Mutating a Minibinder Against a Rubrerythrin Domain

The target was a rubrerythrin diiron-binding domain-containing protein from an Anaerolineae bacterium.

Target sequence: MELGTFGAILRFALDWEAQVATFYEQAARGSWSEEFRELARGARKRLERLERARREGIAEMILEPIVGLQSDPYWIDTVPHEEELGLLRQALSVEEKGQRFYREAGSKLPIREVARLFEQLAEDNGTRAERVRHLIGGVDPCGKS

Starting binder sequence: SLAGKIARLRYLILAGLEKLREAPYDADFEFITDTIEDLLADLVRKDPSQAGFAAEIRREIEKGKRARQ

Predicted complex (target, then binder):
């Protein structure tokens, strides 16, 4: 689906963050429940920042089309994987897709304050991805032999 | 302050209404009206005496909807 307006981009980001928060809340059941709850809380804070950007951005929103941004590359499966390593890899994929989305969308937004927010969210996705990679490193079986 | 928050909400609502008049696409129109309604709900919650202003804004939104049909 083409994300061809400021409103479409912001709506997609709001929906994205809500889905991510739900994913982590549902995933917070096993060995990593506190880590996933923290990631869920972070997604809710990111959602709050996006809601403020929606409200504050109404005065500055542009009405001209934005080209070259599609939603399809950023689709996520929000059903938590049943296996622990699979779940962690799923979480990593979510964070990496989020980083790519916010970087690409941010580069196309002509409103400096919103573009800056998207860049900050992309950097935060990078930090969140590193946290998940650390968890993967702690679970990755040495039993390759 | 509360008075400052009310003034800010009224500003954003009026700025949104101005954007609504210029919106070229139905998706932008809907996004703007949804945002205005959210701001109106917050405004009236903080200051119920703003209900008359909210009614005026909703009438302007309805005028915009009819003009697009």
């Amino acid at each position: 689906m083409e994300l061809g307006t400021f409103g479409a981009i912001l709506r997609f980001a709001l929906d994205w963050e809500a889905q991510v928060a739900t994913f982590y809340e549902q995933a917070a059941r096993g060995s990593w429940s506190e880590e996933f709850r923290e990631l869920a809380r972070g997604a809710r804070k990111r959602l709050e920042r996006l809601e403020r950007a929606r409200r504050e951005g109404i005065a500055e929103m542009i009405l001209e089309p934005i080209v070259g941004l599609q939603s399809d590359p950023y689709w996520i499966d929000t059903v938590p994987h049943e296996e622990e390593l699979g779940l962690l890899r799923q979480a990593l994929s979510v964070e990496e897709k989020g980083q790519r989305f916010y970087r690409e969308a941010g580069s196309k937004l002509p409103i400096r304050e919103v573009a800056r927010l998207f860049e900050q969210l992309a950097e935060d996705n990078g930090t969140r991805a590193e946290r998940v990679r650390h968890l993967i490193g702690g679970v990755d079986p040495c039993g390759k032999s | 302050s509360l008075a400052g928050k009310i003034a800010r909400l009224r500003y954003l609502i009026l700025a949104g209404l101005e954007k609504l008049r210029e919106a070229p696409y139905d998706a932008d129109f809907e996004f703007i009206t949804d945002t205005i309604e959210d701001l109106l709900a917050d405004l009236v919650r903080k200051d119920p005496s703003q209900a008359g202003f909210a009614a005026e804004i909703r009438r302007e939104i309805e005028k915009g909807k009819r003009a697009r049909q």

Every structure and binding outcome described here was predicted by computation, and none was measured.

The starting binder served as the baseline for the first variant, E22->I + Y25->F. In helix 1, E22 grazed the target's L63, while the loop residue Y25 rested against the target's P65. Predicted binding was essentially unchanged, and the baseline was kept. I22 packed against L63 and F25 against the target's T5 and P65, but these added contacts apparently counted for little.

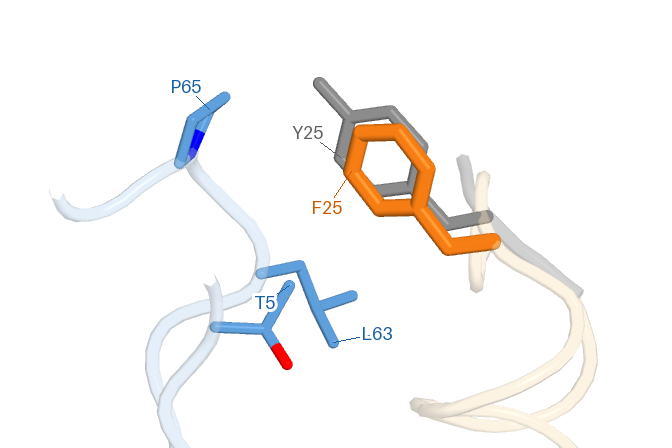
The Y25->F site with target residues T5, L63 and P65; in the close-ups the old side chain is gray, the new one orange and the target's residues blue. Throughout, dashed lines are the polar contacts of just the one model drawn; only those that persist from model to model count as bonds in the text.

L9->F altered a helix 1 leucine that only brushed the target's R55. The mutation was predicted to be tolerated but brought no gain. F9 made the same glancing contact, suggesting that this position contributed little to the interface.

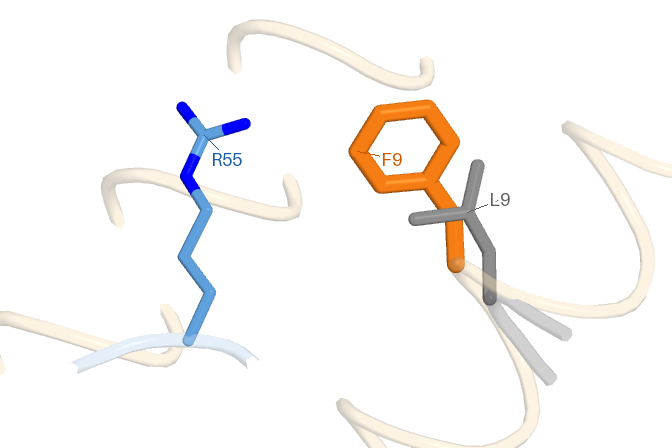
The L9->F site with the target's R55.

In helix 2, D34->I replaced an aspartate in faint contact with the target's R54. This variant came out level with the baseline and was set aside. I34 barely reached the target's R11 and R54, while the binder's Y25 and F31 lost their packing against the target's P65 and F6, respectively. A hydrophobic side chain seemed to have little to offer these arginines.

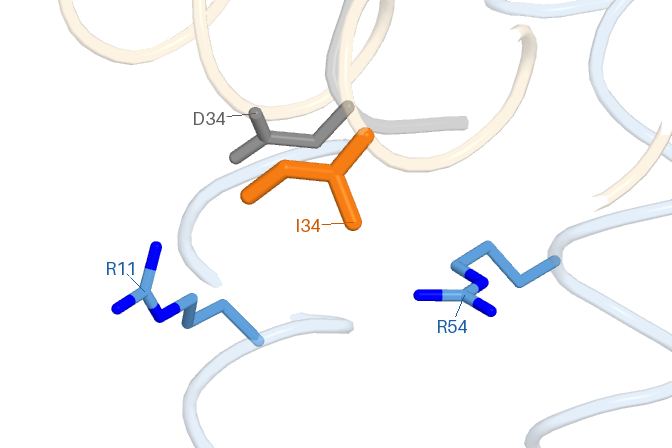
The D34->I site with the target's R11 and R54.

One turn farther along, D38->Y changed an aspartate that formed salt bridges with the target's R54 and R55. Predicted binding was weaker, so the baseline stood. Y38 packed against R55, but its neutral ring could not replace the charge pairing, and the binder's D42 also lost its salt bridge to R55. This positive patch probably needed an acidic partner.

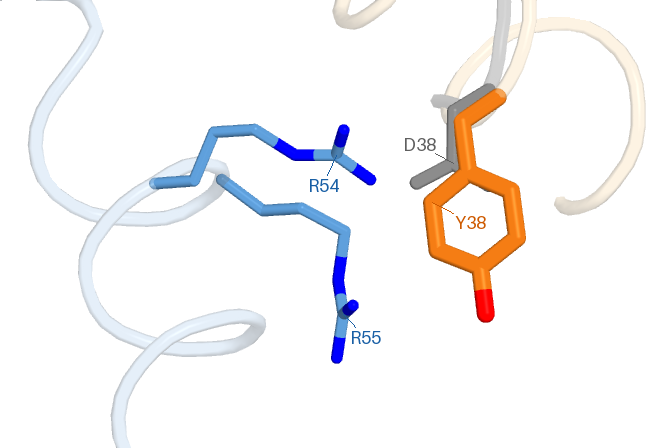
The D38->Y site with the target's R54 and R55.

R8->K + E22->I combined mutations in helix 1, where R8 formed a salt bridge with the target's E56 and E22 skimmed its L63. The prediction scarcely moved, and neither mutation was retained. K8 preserved the salt bridge, and I22 again packed against L63. Either basic side chain appeared able to serve E56.

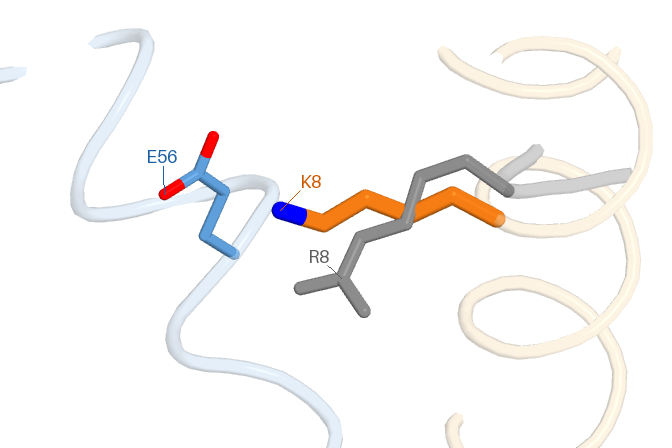
The R8->K site with the target's E56.

The next variant was A15->G + D34->E. A15, in helix 1, packed against the target's A59, and D34 lay just within reach of its R54. The pair was predicted to stabilize the complex and entered the baseline. E34 formed a salt bridge with the target's R11, plausibly because glutamate reaches farther than aspartate and has the charge that isoleucine lacked. G15 only grazed A59, but the binder's K19 gained packing against the target's A59 and E60. Either mutation, or both, could have supplied the benefit.

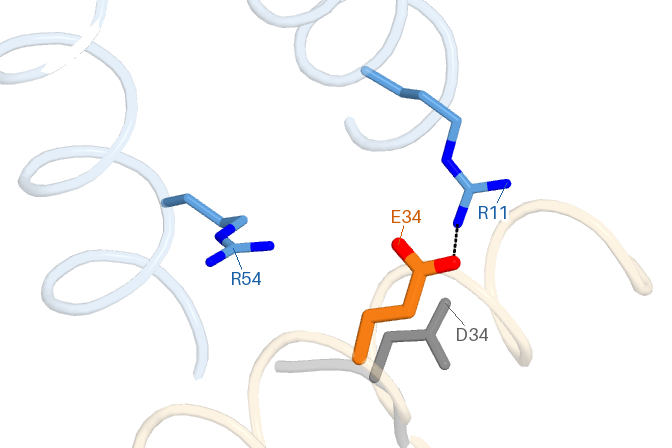
The D34->E site with the target's R11 and R54.

E30->D + F31->K changed neighbors in helix 2. E30 barely met the target's R11, whereas F31 sat among its G7, L10, R11, R54 and M61. The variant fell far behind in the prediction and was discarded. No reliable binding arrangement emerged. A lysine in a partly hydrophobic pocket flanked by arginines was the likelier cause, although neither mutation was tested alone.

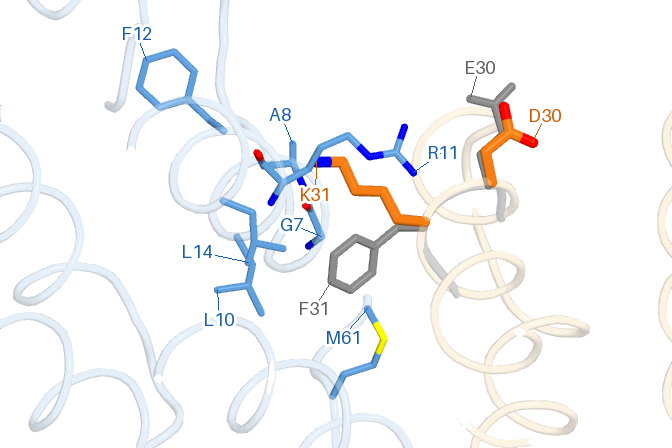
E30->D + F31->K laid onto the baseline's pose, with the target's G7, A8, L10, R11, F12, L14 and M61.

A23->V enlarged a loop alanine that lightly touched the target's L63. The variant was about equal by the score and was not adopted. V23 packed against L63, while the binder's D38 came close to the like-charged E51 of the target. As with I22, extra packing on L63 brought no evident return.

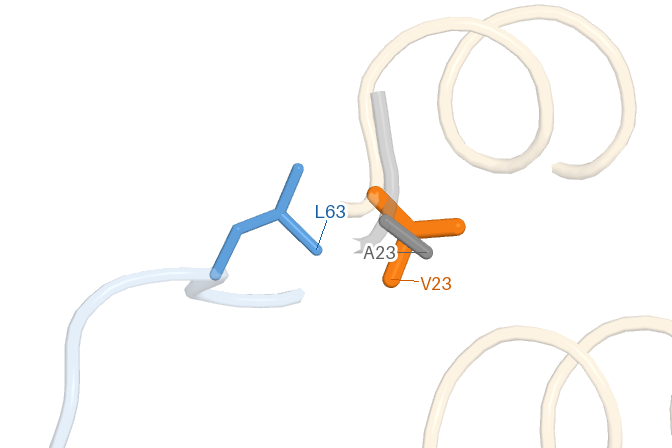
The A23->V site with the target's L63.

T35->E replaced a helix 2 threonine nestled against the target's R54 and I58. The mutation was predicted to be severely damaging and was rejected. The binder could no longer be placed on the target with confidence. Although nearby arginines might seem to invite an acid, a longer, charged side chain probably fitted poorly in the space beside the hydrophobic I58.

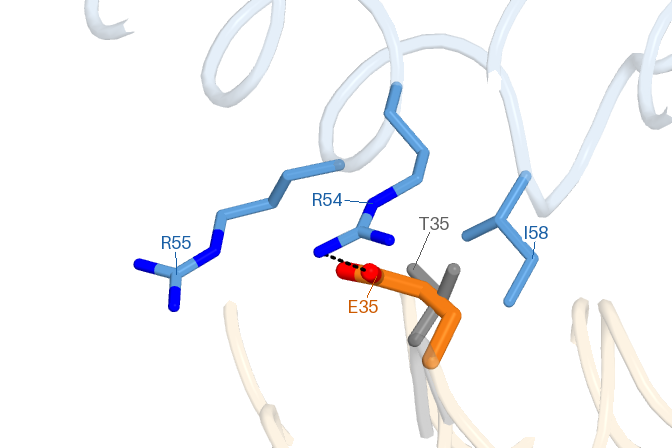
The T35->E site with the target's R54, R55 and I58.

Earlier in helix 2, A27->E changed an alanine with only a slight contact to the target's R11. It was predicted to be tolerated, leaving the baseline as it was. E27 leaned on the target's A8 and formed no salt bridge with R11, which may explain why the added charge earned nothing.

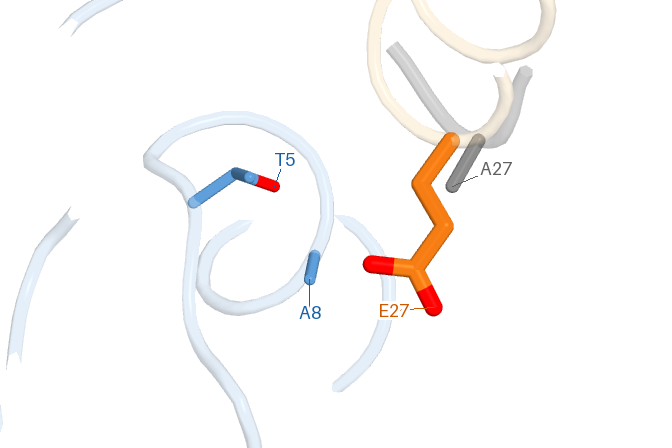
The A27->E site with the target's T5 and A8.

F31->L returned to the phenylalanine surrounded by the target's G7, L10, R11, R54 and M61. Predicted binding was stronger, and L31 joined the baseline. Leucine kept all of those contacts, and new packing appeared nearby: binder A27 against target A8, binder D28 against target M61, and binder T35 against target R55. The smaller hydrophobic side chain may have let helix 2 settle more snugly.

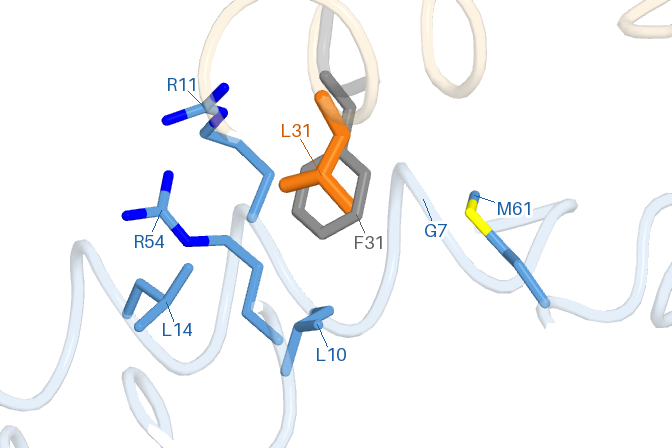
The F31->L site with the target's G7, L10, R11, L14, R54 and M61.

E22->L + L31->I altered both the glutamate at the fringe of the target's L63 and the leucine newly seated in that pocket. The variant was inferior by the score and was dropped. L22 hardly touched L63, and the binder's K19 lost its packing there. I31 retained the target's L10, R11 and R54 but lost G7 and M61, perhaps because isoleucine branches closer to the backbone and fills the space differently.

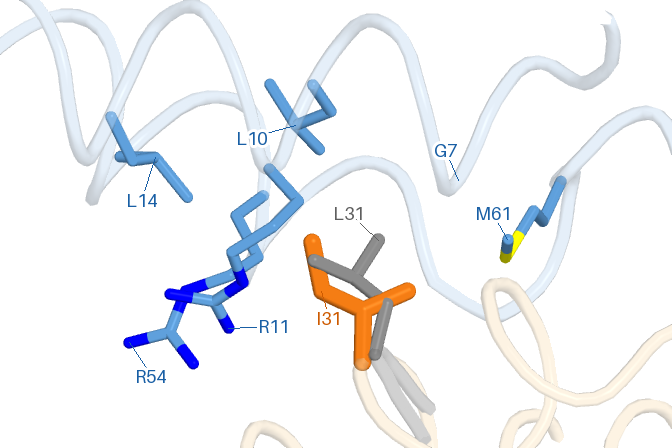
The L31->I site with the target's G7, L10, R11, L14, R54 and M61.

E22->L was then made alone, again replacing the glutamate that grazed the target's L63. Predicted binding stayed about the same, as did the baseline. L22 made only a marginal contact with L63. This pointed to L31->I as the source of the preceding loss, and suggested that the pocket distinguished even between isomeric side chains.

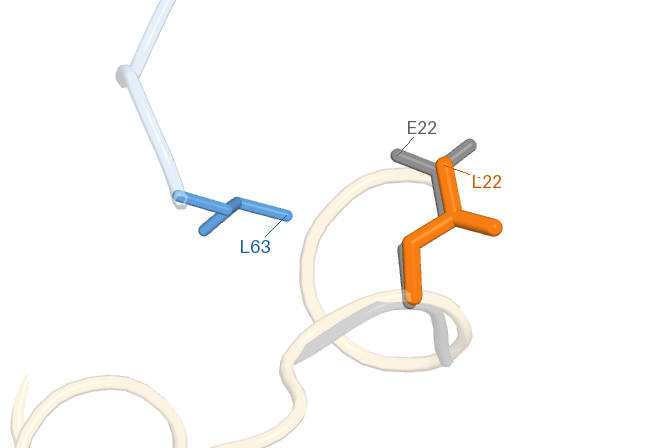
The E22->L site with the target's L63.

In E18->K + P24->R, the helix 1 residue E18 had no consistent contact with the target, and the loop residue P24 only brushed its L63. The pair came out ahead in the prediction and was carried forward. Neither K18 nor R24 engaged the target steadily, so the contacts did not explain the gain, and it could not be assigned to either mutation.

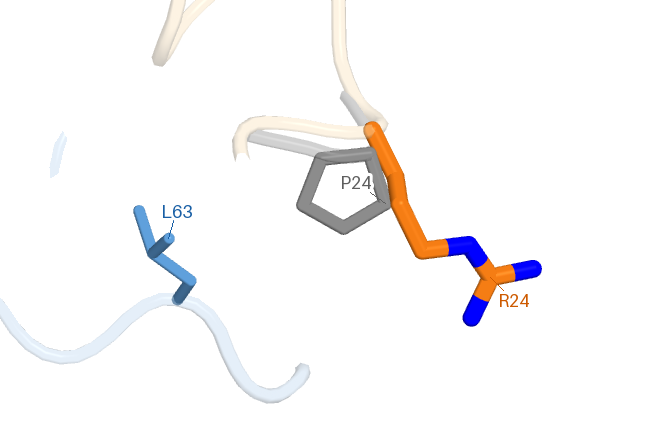
The P24->R site with the target's L63.

G16->F placed an aromatic ring on helix 1, where glycine had barely touched the target's I58 and A59. It was predicted to destabilize the complex greatly and was not kept. F16 packed against the target's R55, I58 and A59, but the binder's Y11, L12 and K19 lost their packing on the target's A59, I58 and L63, respectively. The ring probably acted as a wedge, displacing the helix around it.

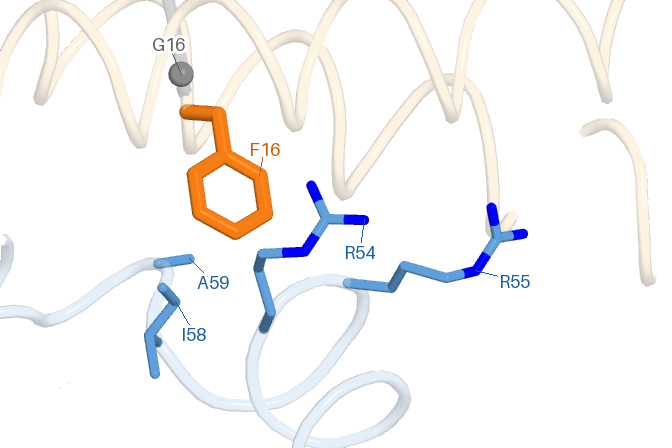
The G16->F site with the target's R54, R55, I58 and A59.

D28->H changed a helix 2 aspartate that hydrogen-bonded to the target's T5 and the backbone of its G7, and packed against its T5, M61 and L63. Predicted binding was much weaker, and D28 stayed. H28 kept the backbone bond but lost the bond to T5 and the packing on M61. The binder's Y11 and L31 also slipped from the target's A59 and R11, respectively. A compact carboxylate, able to accept several hydrogen bonds, likely suited this spot at the start of a target helix better than a ring did.

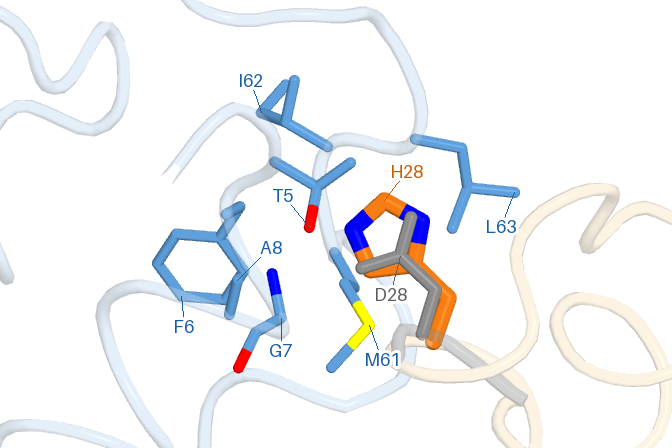
The D28->H site with the target's T5, F6, G7, A8, M61, I62 and L63.

L12->M + I32->T involved both helices: L12 packed against the target's E56 and I58, and I32 against its I58 and M61. The variant came out behind in the prediction and was set aside. M12 merely skimmed the target's R55, E56 and I58, while T32 held I58 but lost M61, as did the binder's L31. A new hydrogen bond from the binder's Y11 to the target's E60 did not compensate. Thinner hydrophobic packing was a plausible cause, with each mutation's share unknown.

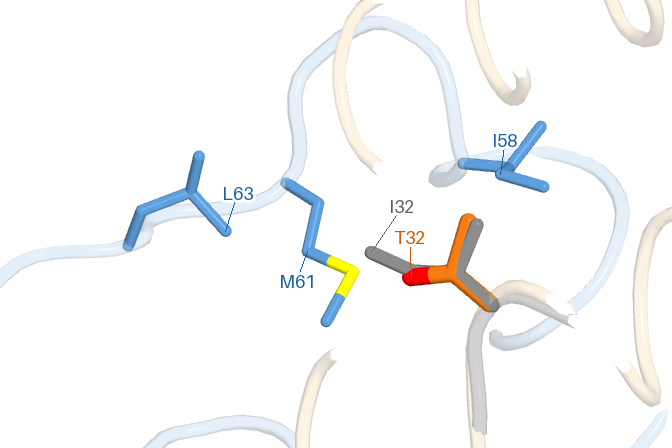
The I32->T site with the target's I58, M61 and L63.

D28->A + D38->T removed the aspartate hydrogen-bonded to the target's T5 and G7 along with the one paired with its R54 and R55. The combination was predicted to be highly damaging, and the baseline was retained. No trustworthy complex was obtained. Losing polar anchors at separate points along helix 2 was the likely reason, in keeping with the earlier single mutations at these positions.

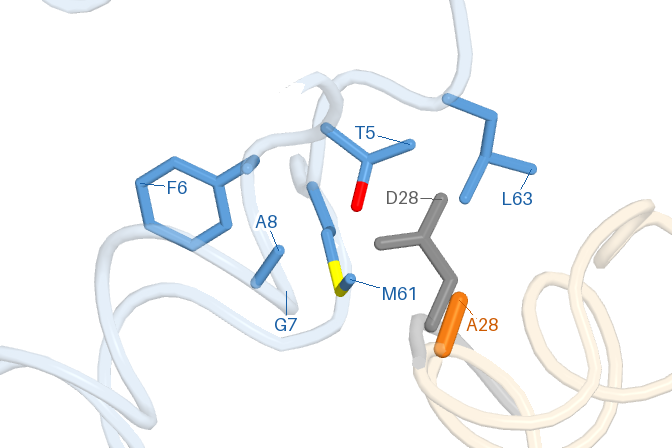
The D28->A site laid onto the baseline's pose, with the target's T5, F6, G7, A8, M61 and L63.

The best design overall carried A15->G + E18->K + P24->R + F31->L + D34->E. It was far superior to the starting binder by the score, and its interface was predicted with confidence.

Final binder sequence: SLAGKIARLRYLILGGLKKLREARYDADFELITETIEDLLADLVRKDPSQAGFAAEIRREIEKGKRARQ

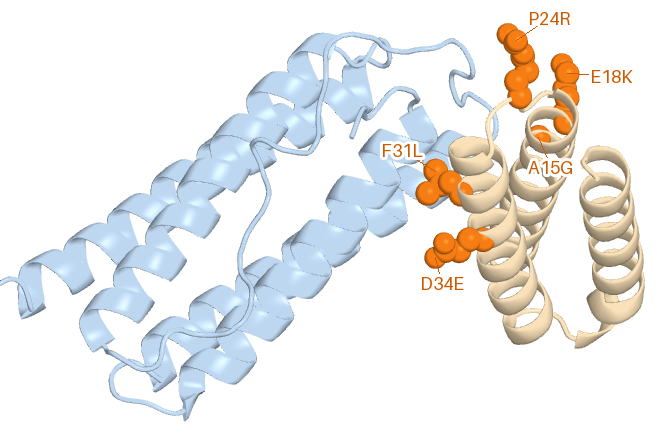
The whole final complex, with the target in pale blue, the binder in pale orange and the side chains that differ from the start as orange spheres.

The predictions favored a binder whose helix 2 presented a hydrophobic center framed by acids. Position 31 fared best as leucine, in the pocket lined by the target's G7, L10, R11, R54 and M61, with the binder's I32 covering the target's I58 and M61 and its compact T35 lying against R54, R55 and I58. Among the binder's acids, D28 hydrogen-bonded to the target's T5 and G7, and D38 paired with the target's R54 and R55. E34 reached the target's R11, though its benefit was seen only together with G15.

On helix 1, the favored designs had a basic residue at position 8 for the target's E56, the hydrophobic L12 against its I58, and glycine at position 16. The binder's K19 lay along the target's A59 to M61 and hydrogen-bonded to the M61 backbone. The predictions argued against bulk at binder position 16, glutamate at 35, replacement of the aspartates at 28 and 38, and probably lysine or isoleucine at 31. Extra hydrophobic contact with the target's L63 from binder position 22 or 23 offered no predicted advantage.